User: The target is precorrin-2 dehydrogenase from Archaea, and the binder is a nanobody.

Target sequence: MLPLFVELGGKRAAVFGAGPVGVRKANYLVQEAEVAAIALDFAEGLDPRVRRVMADARQSMDVWMEWADLVVAATDDIELNALLAAEASKRGRPFNRADAPSTFLIPSVVSREGYTVAISTLGRSPAMSRFLRLKLESDLDGRYDLMVRLQEELRDAARGTMSSQGERERYLRSILEDREVWELLEDDYGRARELALSRMVG

Starting nanobody: EVKLVESGGGLVQPGGSLRLSCAASGSLLSLFTVGWYRQTPGKQRDLVADITIQGKTNYGDSVKGRFTISRDNTKNTVYLQMNSLKPEDTAVYYCYGNDSDGDVYWGQGTQVTVSS

Backbone model:
């Protein structure tokens, strides 16, 4: 299984089942996709943007499979989840199951304004996925977003003063290794930027 | 424990302005889709505005052009600038967040009253 970042804007996701697992998956997907949650009962905490469809999954699955680009089978019935996955597969829809192998996974995510890190143990250890996420969240402090912003600004500046792509790439990498720039980022971004610009070879 | 705390509500005349703030503790707001819902008695909560982790903004139809959402990650705070207020904007305004785990959080709400 290869990791990919996929644009879900304009896509539709059908989440069958609205227990705690279904709710969390619906809430994750609704941040970018249009989401319908199909269930007879809904756990607390469902994001208001998720469309609540009070319906039996067996009786309504054809309608929602036709509507959806992505399918999540998150009911408490293993045989129903297998049926949902089979129907999604028949229609060429990517599917995610809580209780068996899936054609796509929802990873643990460190999500920032300027970057995203996705973490999966491919179902081998949910505890390790959570541990790695928490460790990275702690280790990747606010300076990393600021450095992404700085790197964008420096890249633009370097295009105006450096003709070689190789030289621009070497310069940008050198700033990532510049302890003084890193130390200034949170306290004085403007000074950090001035220092980084001063290291450019014109 | 994640906590969202609203401030800035109050009484204002029609045509006036208010700025709501939502400060977070227990996590960083940069890790959330964050925003504002409002509720009048006997009705469901309606989206006012939100801003995604990547900075994209969305607005409810009734507030477009009058309200502006913004986020200051250095202060761990999201703001709602409300201009040209109408009596119909009278409601309890709730800060909400949806994080990368799909956990949803709500503040306690702040009252905004638009009346002569």

What is the site like?

Model: Every structure and outcome here is a computational prediction, and none comes from an assay. Numbering is sequential along each chain, without an antibody scheme. The target's site spans helix residues, including R24, N27, Q31, E32 and R133, a loop bearing D47, P48 and R49, and strand residues such as V109, S111 and R112.

The nanobody's CDR3 meets the helices, with its N98 hydrogen-bonding to target N27, Q31 and D47. CDR1 and CDR2 reach target R112, and framework residues Y37 and W106 rest on target P48.

User: What happens in the first step, with S30->M, D50->G and G102->M in the binder?

Model: The variant scores below the start, which remains the running best. Originally, binder D50 forms a salt bridge with target R49, the G102 backbone hydrogen-bonds to target N27, and S30 has no stable partner. The variant cannot be placed reliably, so losing those bonds is only a possible cause.

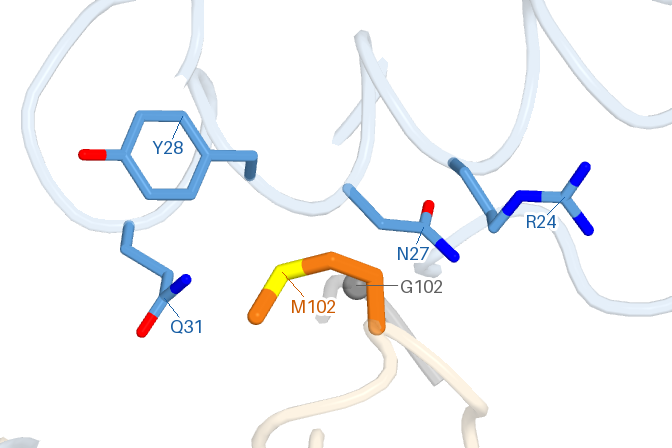
Binder G102->M near target R24, N27, Y28 and Q31, with the old side chain gray, the new one orange and target residues blue. The close-ups each come from a single predicted structure, whose polar contacts are dashed; only those that persist from model to model count as bonds in the text.

User: What about Y96->R, N98->Y and S100->W?

Model: This comes out far behind in the prediction. Binder Y96 and S100 only graze the target, while N98 is closely engaged. Bulky rings may not fit here, but no dependable pose is available to show it.

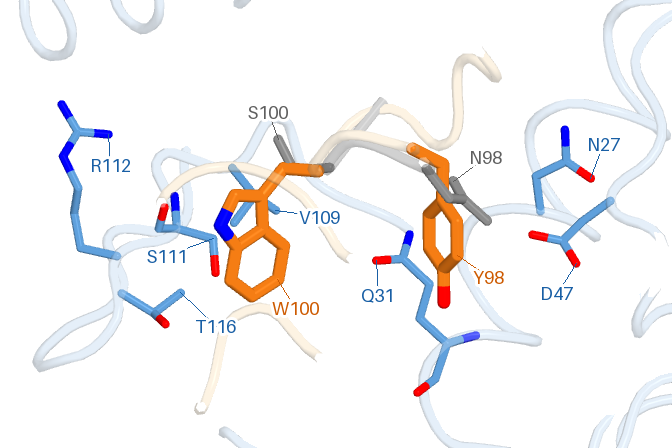
Binder N98->Y and S100->W, laid onto the earlier pose, near target N27, Q31, V109 and S111.

User: And N58->Q, N98->Q and G102->A?

Model: It scores far below the running best, with no settled placement. Binder N58 has no lasting contact to lose, whereas N98 and G102 both bond to target N27. Even a slightly larger side chain may upset that geometry.

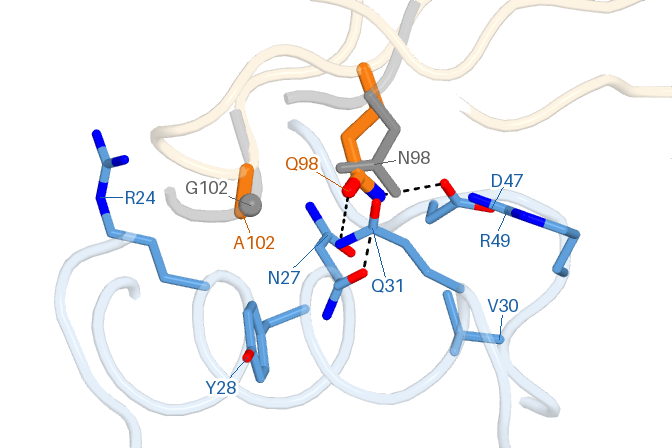
Binder N98->Q and G102->A beside target N27, Q31 and D47.

User: How do I53->N, N98->Q and D101->M fare?

Model: They fall far behind in the prediction. These substitutions put at risk binder I53's packing against target S111 and R112, N98's hydrogen bonds, and D101's salt bridge to target R133. The new pose is too uncertain to say which matters.

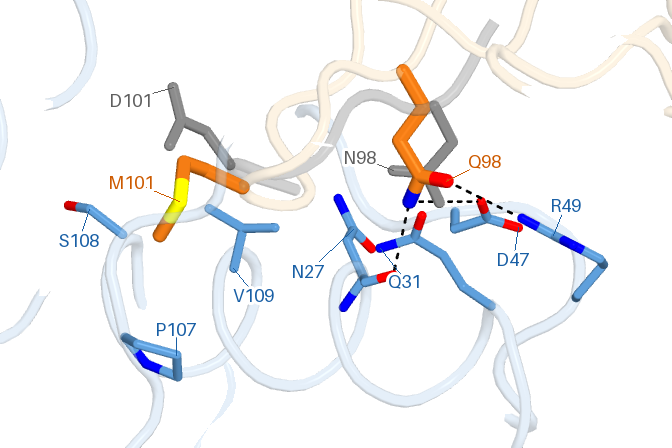
Binder N98->Q and D101->M with target N27, Q31, D47 and V109.

User: What do F32->Y, Q54->Y and D101->N do?

Model: The modelled interface improves greatly, making this the running best. Binder F32 has no stable contact, but Y32 lies against target Q31 and E32 and hydrogen-bonds to E32, as its added hydroxyl allows. Binder Y54 turns a glancing contact into packing on target E113 and a hydrogen bond to T116. Binder N101 trades its salt bridge for packing on target R133 and a bond to the V109 backbone. The tyrosines plausibly help, though neither is tested alone.

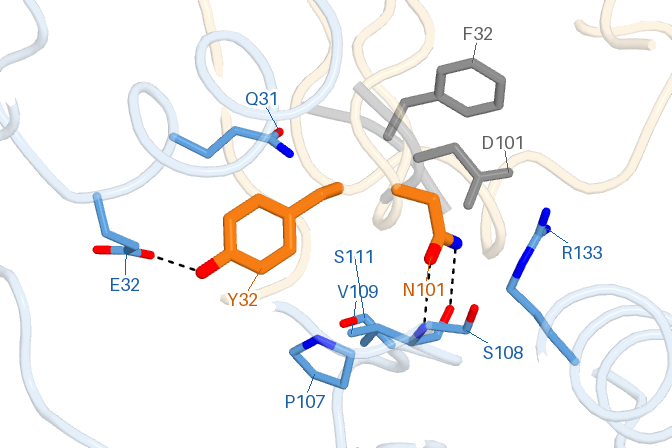
Binder D101->N and F32->Y with target Q31, E32, V109 and R133.

User: From there, what about Y32->F, S100->L and N101->D?

Model: The modelled interface deteriorates sharply. Binder F32 lets go of target Q31 and E32, and L100 still touches target V109 but lacks serine's bond to S111. Binder D101 pairs with target R130 and R133 without rescuing the variant, which suggests the lost hydroxyls matter.

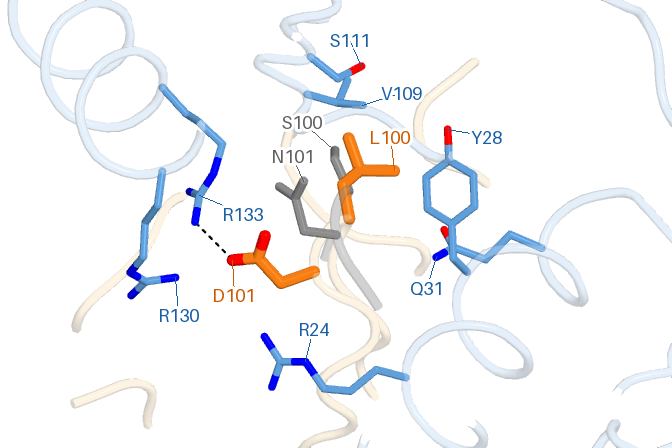
Binder N101->D and S100->L near target V109, S111, R130 and R133.

User: And Y32->M, N98->F and N101->I?

Model: This step scores far below the running best. Each substitution replaces a hydrogen-bonding side chain with a hydrophobic one. That probably suits this polar surface poorly, although the variant has no trustworthy pose to inspect.

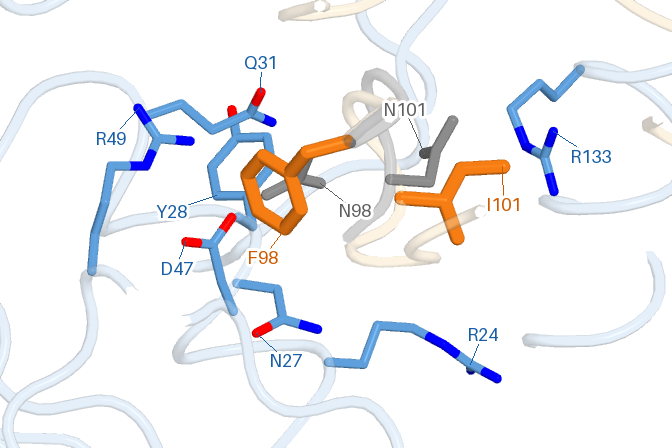
Binder N101->I and N98->F, overlaid on the earlier pose, near target N27, Q31, D47 and R133.

User: What follows from L29->V, Y32->R and T33->G?

Model: The design comes out behind in the prediction. Binder R32 makes a salt bridge with target E32, but the shorter V29 no longer reaches target R112, and G33 gives up threonine's hydrogen bonds to target Q31. Those losses may outweigh the new charge pair.

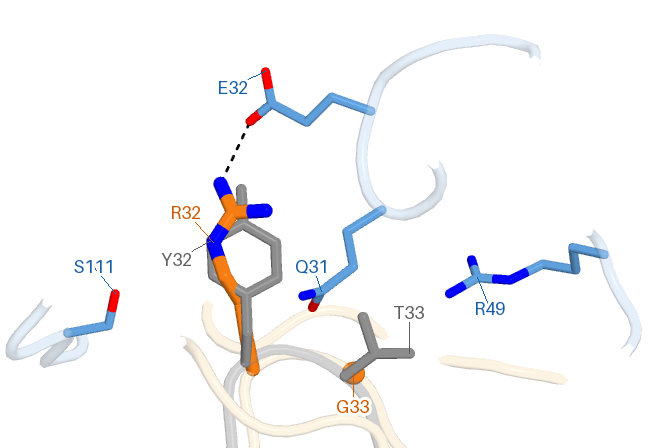
Binder Y32->R and T33->G beside target Q31, E32 and R49.

User: How about S30->N, S100->N and N101->D?

Model: This scores above the running best and replaces it. Where serine only brushes target R112, binder N30 hydrogen-bonds to it and touches target E137. Binder N100 keeps the contacts with target V109 and S111 and adds a bond to the V109 backbone, while D101 gives up that backbone bond and regains the salt bridge to target R133. Aspartate may work well here because its neighbour takes over the bond.

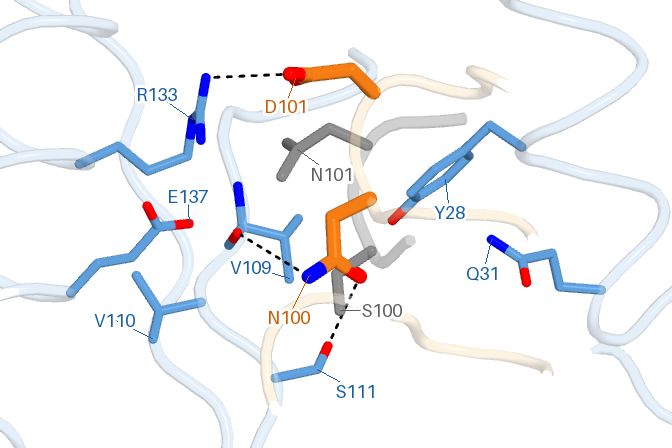
Binder S100->N and N101->D with target V109, S111 and R133.

User: What about L29->S, N58->R and D103->Y?

Model: The modelled interface improves, and all three are carried forward. Binder S29 retains leucine's contact with target R112, and Y103 rests against target R24, which aspartate scarcely reaches. Binder R58 gains contact with target R49, despite their like charges. Elsewhere, binder K56 pairs with target E32, while N30 loses its bond to target R112. The added packing and salt bridge may explain the gain.

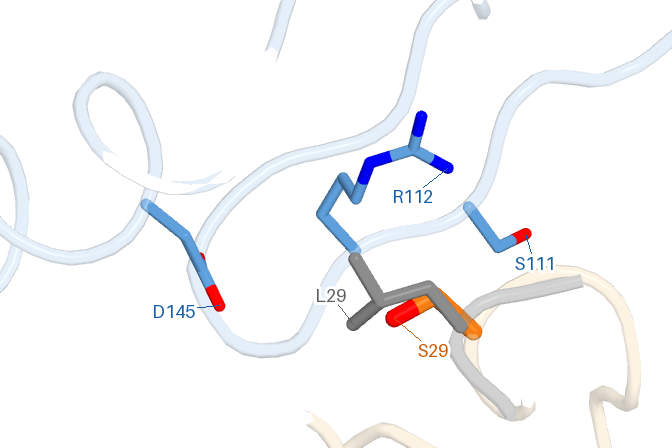
Binder L29->S near target S111, R112 and D145.

User: And Y32->G, T33->S and N100->Y?

Model: The variant scores below the running best. Binder S33 keeps the bonds to target Q31 and adds one to R49, and Y100 still engages target V109 and S111. The likelier cost is binder G32, which has no ring to cover target Q31 and E32.

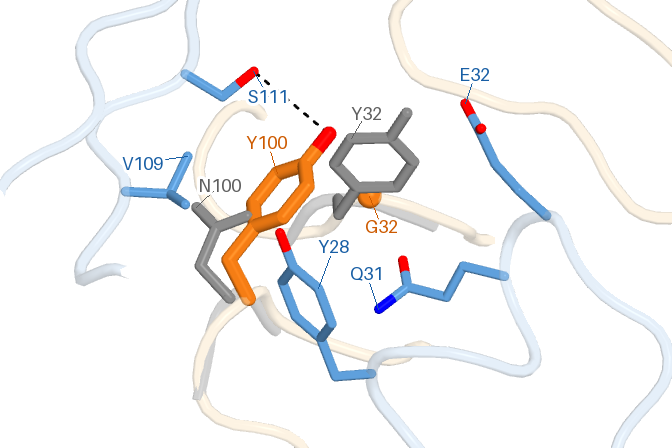
Binder N100->Y and Y32->G with target Q31, E32, V109 and S111.

User: What comes of S29->G, G102->Q and V104->I?

Model: They come out behind in the prediction. Binder Q102 adds packing against target R24, N27 and Y28, and I104 preserves valine's contacts. However, binder G29 slips from target R112, and binder D99 and N100 lose their bonds to target Q31 and S111. A side chain at 102 may displace the neighbouring CDR3 residues.

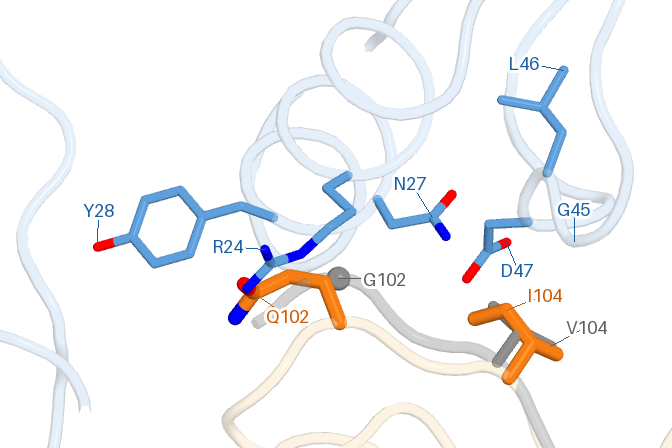
Binder G102->Q and V104->I beside target R24, N27, Y28 and D47.

User: How does the step with T33->S, I53->T and Y103->L go?

Model: The modelled interface deteriorates. Binder S33 again bonds to target Q31 and R49, and L103 still meets target R24. Binder T53 keeps target R112 but loses S111. Smaller side chains may pack less fully, though the contacts offer little explanation.

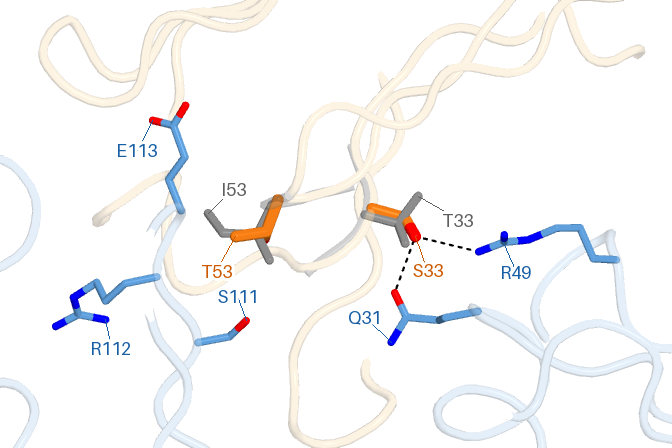
Binder I53->T and T33->S near target Q31, R49, S111 and R112.

User: What if T33->S comes with N98->S and G102->Y?

Model: That scores far below the running best. Binder S98 loses asparagine's bonds to target N27 and D47, probably because it is too short. Binder Y102 adds packing on target N27, Y28 and Q31, but the backbones of binder S33 and D99 no longer bond to target Q31.

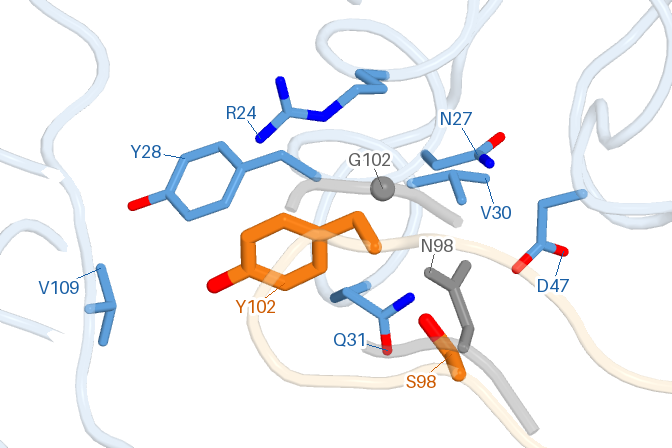
Binder G102->Y and N98->S with target N27, Y28, Q31 and D47.

User: And D99->E, D101->E and V104->A?

Model: These land far behind in the prediction. The glutamates preserve the backbone bond to target Q31 and the salt bridge to R133, and binder E101 also reaches target S108. The visible loss is binder V104's packing on target N27 and D47, which alanine cannot match, though that may not explain so large a drop.

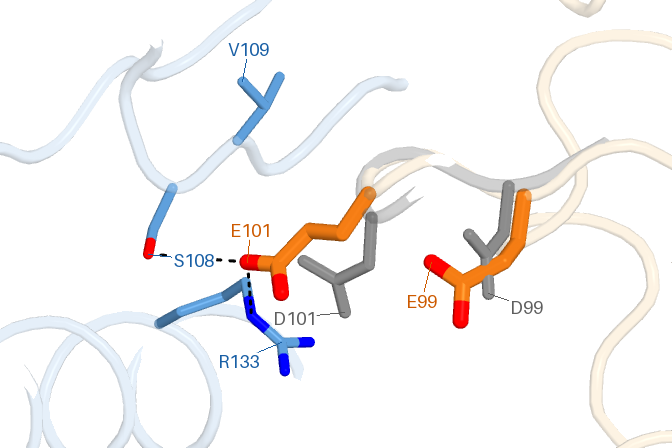
Binder D101->E and D99->E near target S108, V109 and R133.

User: What about Y32->F, N100->G and Y103->D?

Model: The modelled interface deteriorates greatly. Binder F32 keeps target Q31 but loses E32, and G100 bonds to the backbone of target V109 while losing S111. Binder D103 swaps packing for salt bridges to target R24 and R130. Once more, extra charge pairs do not appear to offset lost hydrogen bonds and packing.

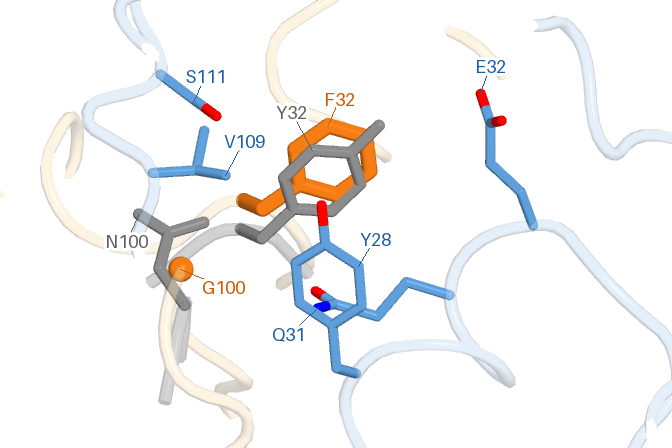
Binder Y32->F and N100->G beside target Q31, E32, V109 and S111.

User: How do R58->Y, G102->W and V104->N compare?

Model: They score far below the running best. Binder Y58 leaves target R49, and N104 exchanges valine's packing for a bond to the backbone of target G45. Binder W102 spreads over target N27, Y28 and Q31, while binder Y32 parts from target E32. The large ring may shift the nanobody's seating.

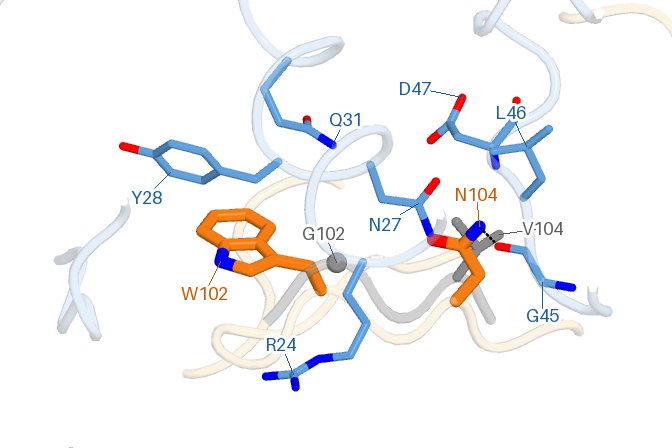
Binder G102->W and V104->N with target N27, Y28, Q31 and G45.

User: And R58->L, Y96->L and D99->M?

Model: This step comes out behind in the prediction. Binder L58 loses target R49, L96 touches target P48 instead of bonding to D47, and M99 loses the backbone bond to target Q31. Binder D101's salt bridge to target R133 also goes. The new packing seems a poor exchange for these polar contacts.

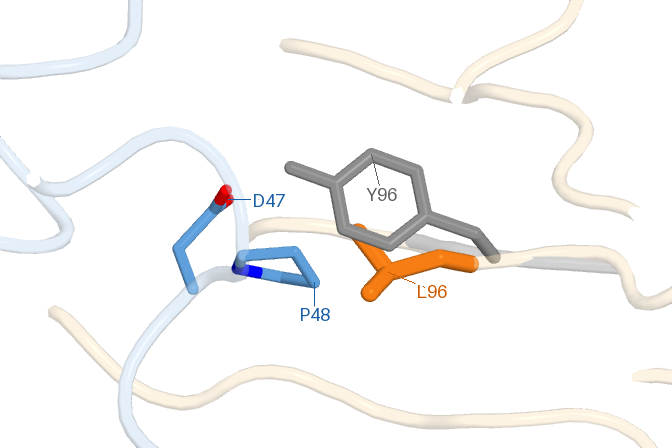
Binder Y96->L beside target D47 and P48.

User: Which design is best overall?

Model: It is the one carrying L29->S, S30->N, F32->Y, Q54->Y, N58->R, S100->N and D103->Y, with D101 restored. It scores far above the start, and its interface is predicted with confidence.

Final nanobody: EVKLVESGGGLVQPGGSLRLSCAASGSLSNLYTVGWYRQTPGKQRDLVADITIYGKTRYGDSVKGRFTISRDNTKNTVYLQMNSLKPEDTAVYYCYGNDNDGYVYWGQGTQVTVSS

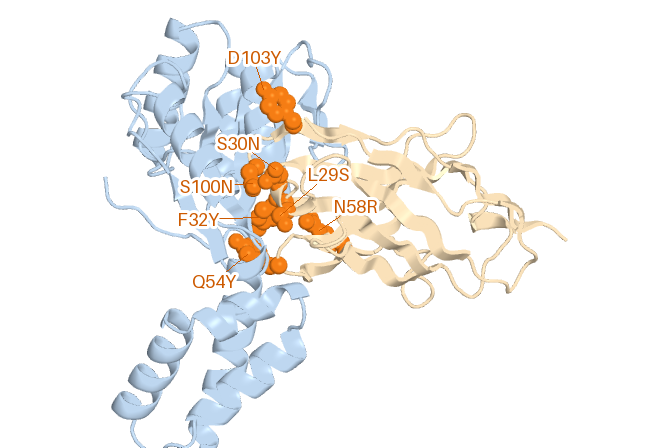
The whole final complex, with the target pale blue, the binder pale orange and side chains that differ from the start as orange spheres.

User: What does this target want from a binder?

Model: Because the substitutions come in groups, each position's role is an inference. The predictions favor a polar core: binder Y32 with its hydroxyl for target E32, T33 and the D99 backbone for target Q31, and N98 for target N27 and D47. They also favor binder Y96 bonding to target D47, a compact hydrogen-bonding residue at 100 for target S111, and, alongside N100, aspartate at 101 for target R133.

Around that core, they favor binder Y54 reaching target T116, and packing from binder I53 on target S111 and R112, Y103 on target R24, V104 on target N27 and D47, and the framework aromatics on target P48. They weigh against replacing binder N98, enlarging G102, shrinking V104, or trading the core's hydrogen bonds for hydrophobic bulk or extra salt bridges.